Designing a minibinder against a PemK/MazF family toxin

The target is a PemK/MazF family toxin from a type II toxin-antitoxin system of Eubacteriales.

Target sequence: MVGKVYLSVVEYYDSKTKTTRKKGRPVLVVAGPRNNDYTVLPISTIKRREHLDSDYDIPIETNIRAGLALSEECFIRTHKQTTVHMGALIKQKGDMKNDYPDLYLTALQKMEEFQRHIMDDAL

Starting binder, 64 residues: SDDDDVAYIKEALEAAIEKYEEVKERRARNGGSEDDEEDAEYMEYLKELIREFKEQLAEAEEDD

The two are predicted to dock like this:
């Protein structure tokens, strides 16, 4: 699973229905398993430019996006790692580590850089 | 966007159905194993996903 792009089930609060709902979103798997959990980075289309992080949102080139069956312009959000259970990784969309190694390594480097900021803040 | 959400909902629904059938076939081959109770729980989770995604698709089509 590590290095691959999956369609993952994630939860969100739907203010219209006032309930917690589930949706599929693409994620890059970067670590695990640990007790059946994986660490992932979300892949998102970031509609509001004010939410774009110029340092940590990595654009996915058009040819790579097509090869991974991803939607329109999208970004790897390397500062928004989260944990998902293996059962939520319901469909493999591609293999970024092996097919697009430069992009994969860039994402890992930015994630590591962001972790340093977290440690600096916490110390 | 709404369009991206609908495409992923359809893909997620199809994936959940396919996974459900895969687990169902696994249980038919391996019934009574230690993994069978975990697979039963996973199938219930997948059934809930399928119900949820069908509901979301119906809502998205009404909003068009």
């Amino acid at each position: 699973m590590v290095g691959k792009v999956y369609l993952s089930v994630v939860e969100y609060y739907d203010s219209k229905t006032k309930t917690t709902r589930k949706k599929g979103r693409p994620v890059l798997v970067v670590a695990g398993p640990r007790n059946n959990d994986y660490t992932v980075l979300p892949i998102s289309t970031i509609k509001r430019r004010e939410h774009l992080d110029s340092d940590y949102d990595i654009p996915i080139e058009t040819n790579i996006r097509a090869g991974l069956a991803l939607s329109e312009e999208c970004f790897i959000r390397t500062h928004k790692q989260t944990t998902v259970h293996m059962g939520a990784l319901i469909k493999q969309k591609g293999d970024m580590k092996n097919d697009y190694p430069d992009l994969y390594l860039t994402a890992l480097q930015k994630m590591e850089e962001f972790q340093r900021h977290i440690m600096d803040d916490a110390l | 966007s709404d369009d991206d959400d609908v495409a992923y909902i359809k893909e997620a629904l199809e994936a959940a159905i396919e996974k459900y059938e895969e687990v169902k076939e696994r249980r038919a081959r391996n019934g009574g194993s230690e993994d069978d109770e975990e697979d039963a729980e996973y199938m219930e989770y997948l059934k809930e996903l399928i119900r949820e995604f069908k509901e979301q698709l119906a809502e998205a089509e009404e909003d068009d």

The site is largely a surface of strands, where the target's nonpolar L7, V9 and I90 lie among its basic R21, K22, K23, K91 and K93, with G87 in an adjoining helix. The binder meets it with two helices. All structures and changes in binding described here are computed, not measured. Substitutions are always in the binder, and each mutant is built on and compared with the baseline, the best design so far.

1. For E52W, the prediction is that binding deteriorates. In the baseline, E52 in helix 2 forms a salt bridge with the target's R21, whereas the mutant cannot be placed reliably on the target. A bulky, neutral ring probably makes a poor replacement for a carboxylate beside this basic patch.

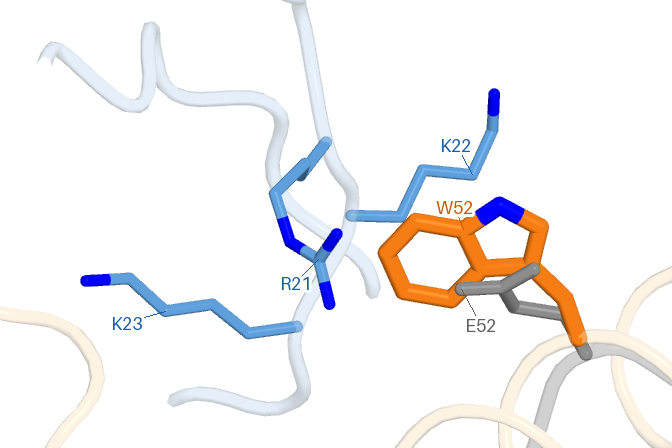
E52W near the target's R21, K22 and K23, with the old side chain gray, the new one orange and target residues blue. Here and below, any dashes link polar atoms that lie close in one sampled model; the text goes by what most predictions agree on, which may be fewer bonds.

2. E34P+D63E is predicted to enhance binding, and becomes the baseline. Loop position 34 makes no lasting target contact as either residue. In helix 2, D63 also had none, but E63, longer by a methylene group, forms a salt bridge with the target's K16. The binder's Y8 also gains contact with target L7. Extra reach is a plausible explanation, although the proline may contribute.

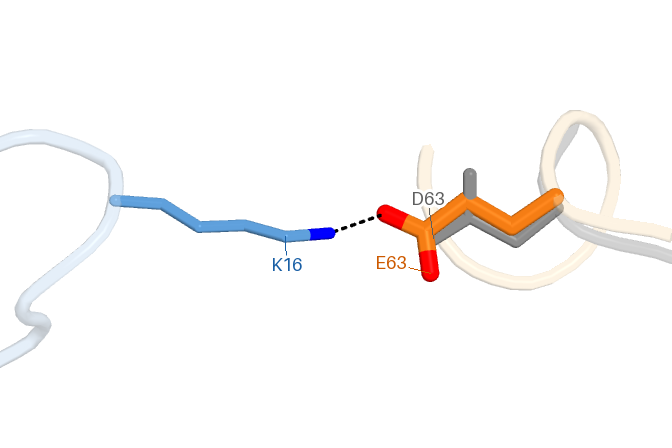
D63E and the target's K16.

3. With V6A+E11I+A15S, modelled engagement of the target wanes sharply. In helix 1, E11 lay against the target's L7 and paired with its K91 and K93; isoleucine only grazes L7 and K93. S15 keeps alanine's contacts with target I90 and K91, while position 6 stays uninvolved. The lost charge pairing is the likeliest cause, though a hydroxyl beside I90 could also be costly.

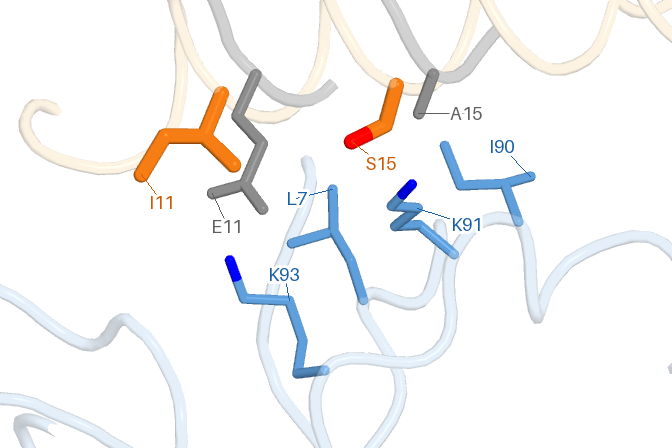
A15S and E11I with the target's L7, I90, K91 and K93.

4. The computed result for Y42F+E52Q+E63D is a large loss of binding. The binder shifts on the target, and each substitution removes a polar link from helix 2. F42 still touches the target's G87 but lacks the hydroxyl to hydrogen-bond with its backbone, Q52 gives up the salt bridge to R21, and D63 no longer holds K16. The loss cannot be assigned to any one change.

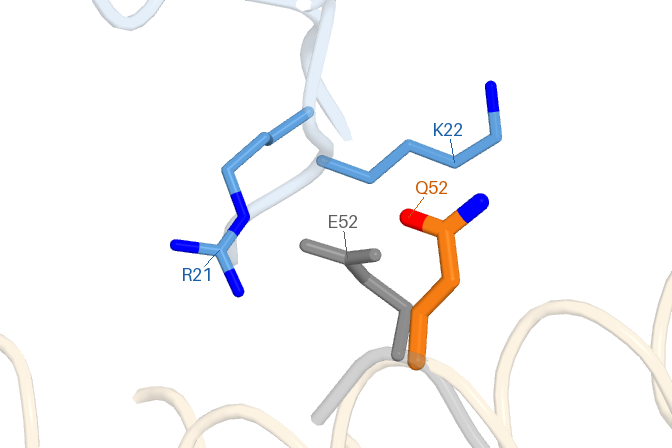
E52Q beside the target's R21 and K22.

5. E55Q has essentially no predicted effect, so the baseline stays. Both glutamate and glutamine at this helix 2 position only brush the target's R21, suggesting that so peripheral a charge adds little.

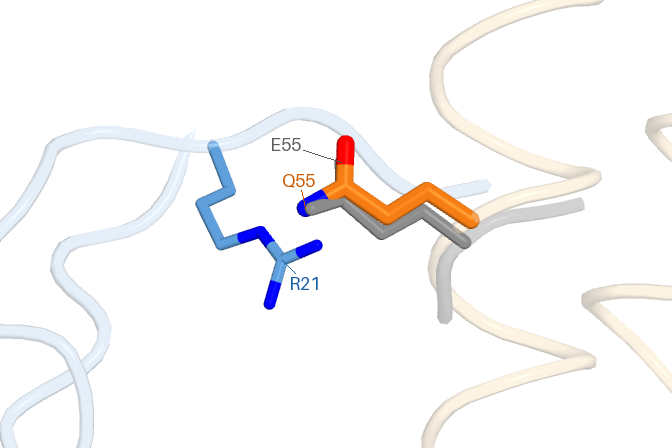
E55Q and the target's R21.

6. Modelled engagement persists about unchanged with Q56E, which is not kept. In helix 2, Q56 hydrogen-bonded to the backbone of the target's K22. E56 instead hydrogen-bonds to target Y12 and forms a salt bridge with R21, while the binder's E52 switches from R21 to K22. The new acid appears to redistribute interactions without net benefit.

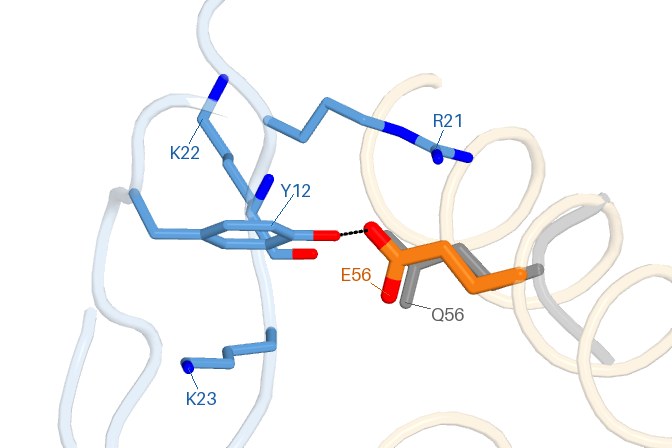
Q56E among the target's Y12, R21, K22 and K23.

7. For Y45W, predicted binding improves, and the substitution is carried forward. Y45 in helix 2 only skimmed the target's V9, K22, G87 and A88, whereas tryptophan rests against V9 and G87. This single change earns the credit, probably because the larger ring covers nonpolar surface that tyrosine hardly reached.

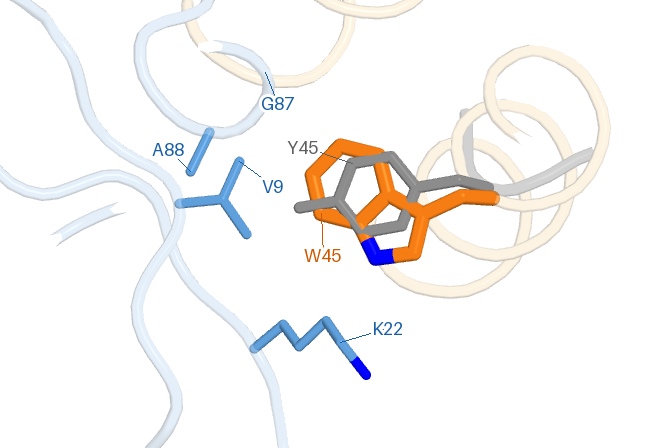
Y45W with the target's V9, K22, G87 and A88.

8. D3N+D4Q+Y8N is predicted to enhance binding, and all three helix 1 substitutions join the baseline. D3 had salt bridges with the target's K23 and R25, and Y8 touched its L7 and P26 and hydrogen-bonded to S71; neither asparagine keeps a stable contact. Position 4 trades a salt bridge with target K47 for contact with E72. Farther along, the binder's E18 now pairs with target K91, and its K19 meets I90. The helix may seat better this way, but with so much lost, the contacts do not readily explain the gain.

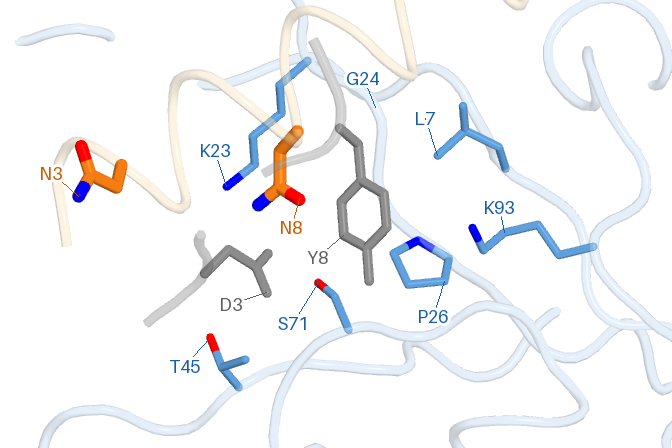
Y8N and D3N near the target's L7, K23, P26 and S71.

9. Computed engagement stays about level with V6L+K10R+D64Q, and the baseline is retained. Positions 6 and 10 in helix 1 and position 64 at the terminus have no lasting target contact before or after. Elsewhere, the binder's D2 gains a salt bridge with target K47 while its E18 loses the one with K91, changes that may offset each other.

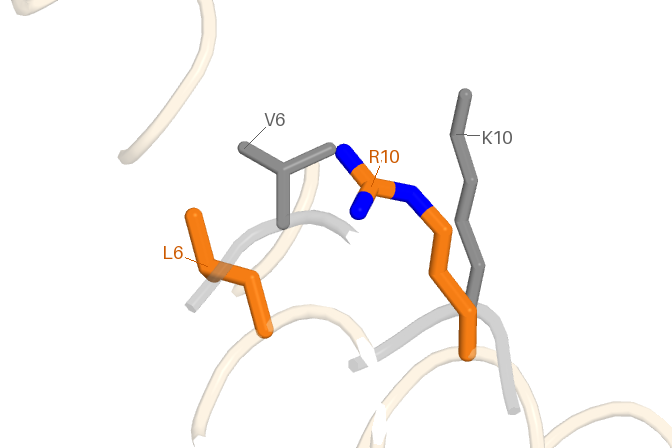
V6L and K10R, with no target residue close enough to be drawn.

10. With E52R+E59R, binding is expected to deteriorate. Both helix 2 glutamates formed salt bridges with the target's R21. R52 now places positive charge near target K22, and R59 finds no stable partner. Lost attraction and added repulsion probably act together.

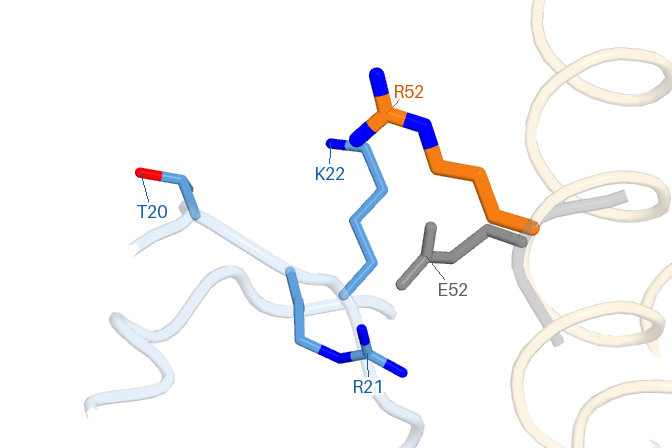
E52R beside the target's T20, R21 and K22.

11. Q4I+Y42F is predicted to reduce binding greatly. I4 touches the target's E72 as glutamine did, and F42 again lies against G87 without the backbone hydrogen bond. A second large loss involving Y42F points toward the hydroxyl, but a nonpolar isoleucine beside an acid may share the blame.

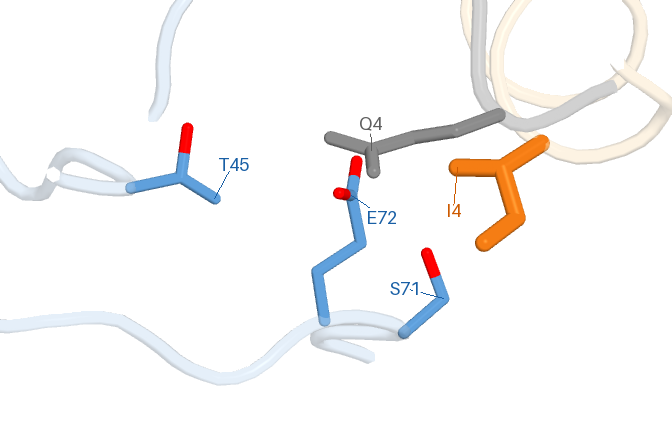
Q4I near the target's T45, S71 and E72.

12. Modelled engagement wanes with S1G+K19H. S1 was only in marginal contact with the target's K47, while G1 makes a backbone hydrogen bond to its E72. H19 keeps lysine's contact with target I90 and adds a hydrogen bond to that residue's backbone. The binder's E18 loses its salt bridge with K91, but mutant 9 tolerates that loss, so the contacts leave this decline unexplained.

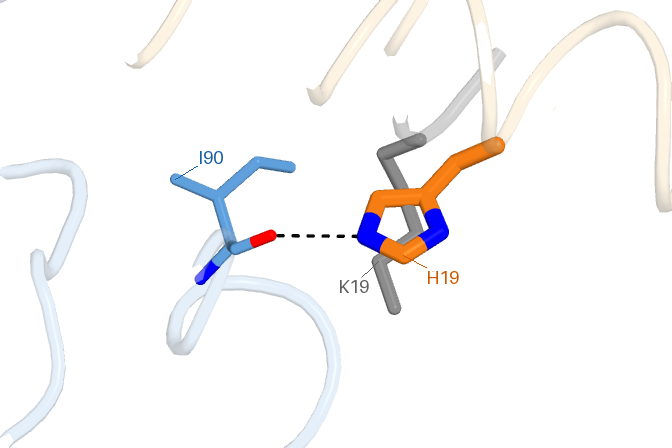
K19H and the target's I90.

13. For K19R+Y42N, predicted binding deteriorates severely. K19 lay against the target's I90 and Y42 bonded to the backbone of its G87, but the mutant yields no dependable arrangement of the complex. Asparagine may be too short to replace tyrosine, although the arginine's effect cannot be separated out.

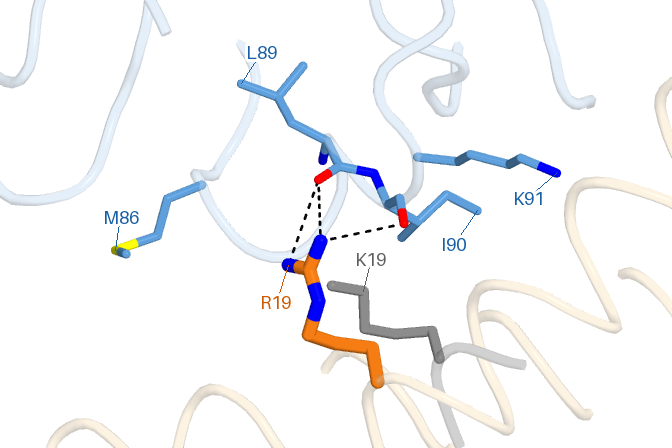
K19R near the target's M86, L89, I90 and K91.

14. Q4N makes little predicted difference and is not adopted. The shorter amide keeps the contact with the target's E72 and adds a hydrogen bond to it. Such a bond near the binder's end may simply replace one with water.

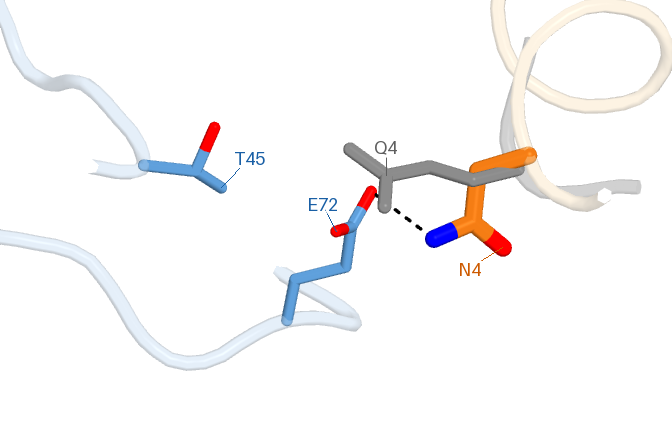
Q4N beside the target's T45 and E72.

15. Computed engagement weakens with E11D+E52R. D11 preserves the salt bridge with the target's K93 but loses glutamate's contact with L7. R52 gives up target R21 and only grazes T20. Either could matter, and the result agrees with the earlier declines on removing the acid at position 52.

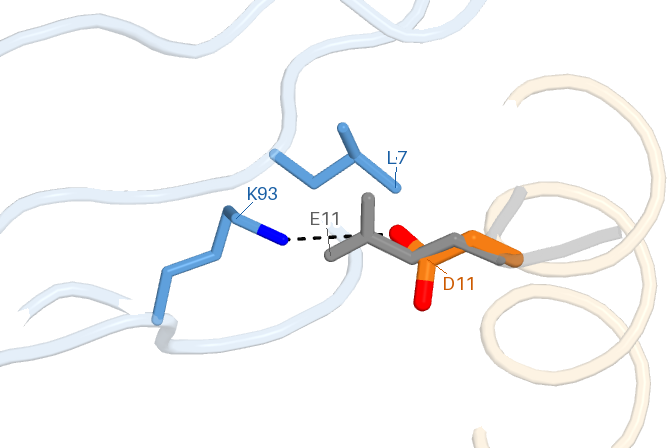
E11D with the target's L7 and K93.

16. The prediction for Q4N+A15L+F53Y is a steep fall in binding. No reliable placement of the binder emerges. Since Q4N alone is neutral, suspicion falls on the other two. A15 fits against the target's I90 and K91, where leucine may be too bulky, and F53 lies along its K22 and K23, where an added hydroxyl may not fit.

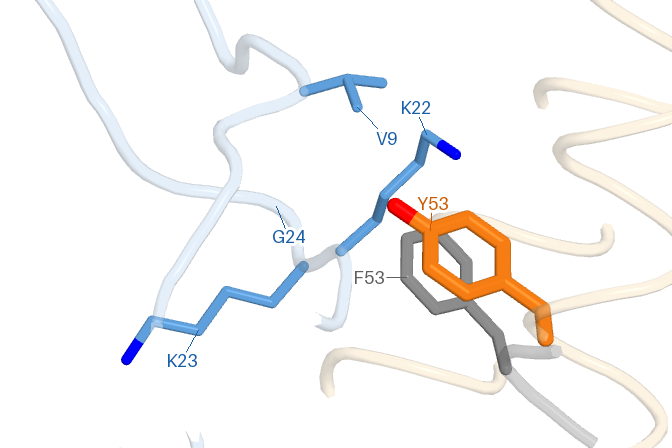
F53Y near the target's V9, K22, K23 and G24.

17. Y42R+M43E+E48Q is predicted to reduce binding. R42 keeps both the contact and the backbone hydrogen bond with the target's G87, while positions 43 and 48 of helix 2 remain uninvolved. The binder's E18 again loses target K91. The decline is smaller than in the mutants carrying F42 or N42, which fits a useful hydrogen bond, but the bond alone does not ensure baseline performance.

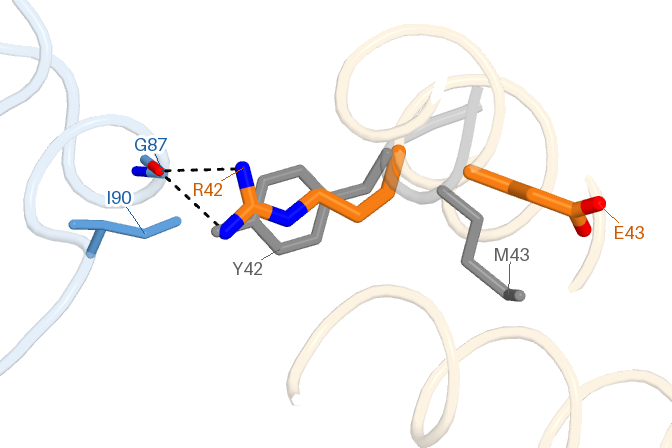
Y42R and M43E with the target's G87 and I90.

18. With D2N, modelled engagement is much as before, and the baseline stands. Neither residue at this helix 1 position holds a target contact, so its charge appears dispensable.

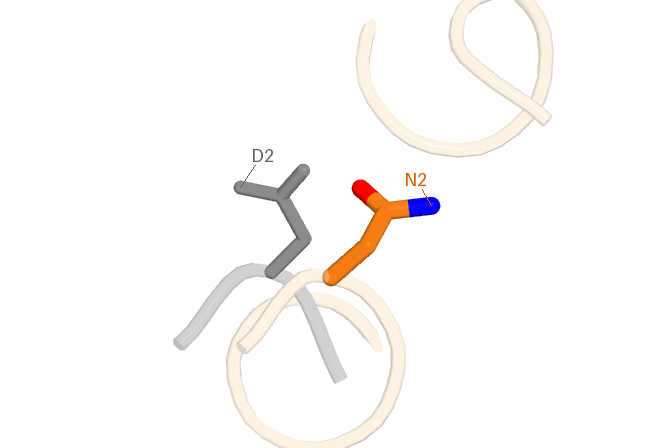
D2N, with no target residue near enough to be shown.

The best design overall is mutant 8, which carries D3N+D4Q+Y8N+E34P+Y45W+D63E. It is predicted to bind far better than the starting design, and its interface is modelled with confidence.

Final sequence: SDNQDVANIKEALEAAIEKYEEVKERRARNGGSPDDEEDAEYMEWLKELIREFKEQLAEAEEED

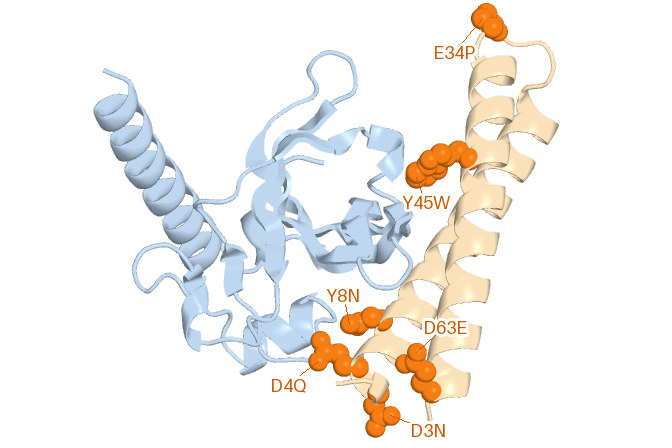
The whole final complex, with the target pale blue, the binder pale orange and side chains that differ from the start as orange spheres.

The predictions favor a binder that covers this target's nonpolar patch and sets acids opposite the surrounding basic residues. In helix 2, that means tryptophan at 45 over the target's V9, the only gain traced to a single substitution, with L49 and F53 along target K22. Tyrosine is preferred at 42, apparently for a ring that also hydrogen-bonds to the target's G87 backbone. Glutamates at 52 and 59 pair with target R21, and one at 63 reaches K16. In helix 1, the favored design has glutamates at 11 and 18 for the target's K93 and K91, a small alanine at 15 and lysine at 19 against I90, and an amide at 4 beside E72.

The predictions discourage removing the acid at 52, placing arginines opposite the target's R21 and K22, and replacing E11 or Y42. They also warn against enlarging A15 and F53 together. Most of these cautions rest on combined substitutions. Positions 2, 55 and 56 tolerate an exchange between acid and amide, and an extra polar contact does not by itself improve predicted binding.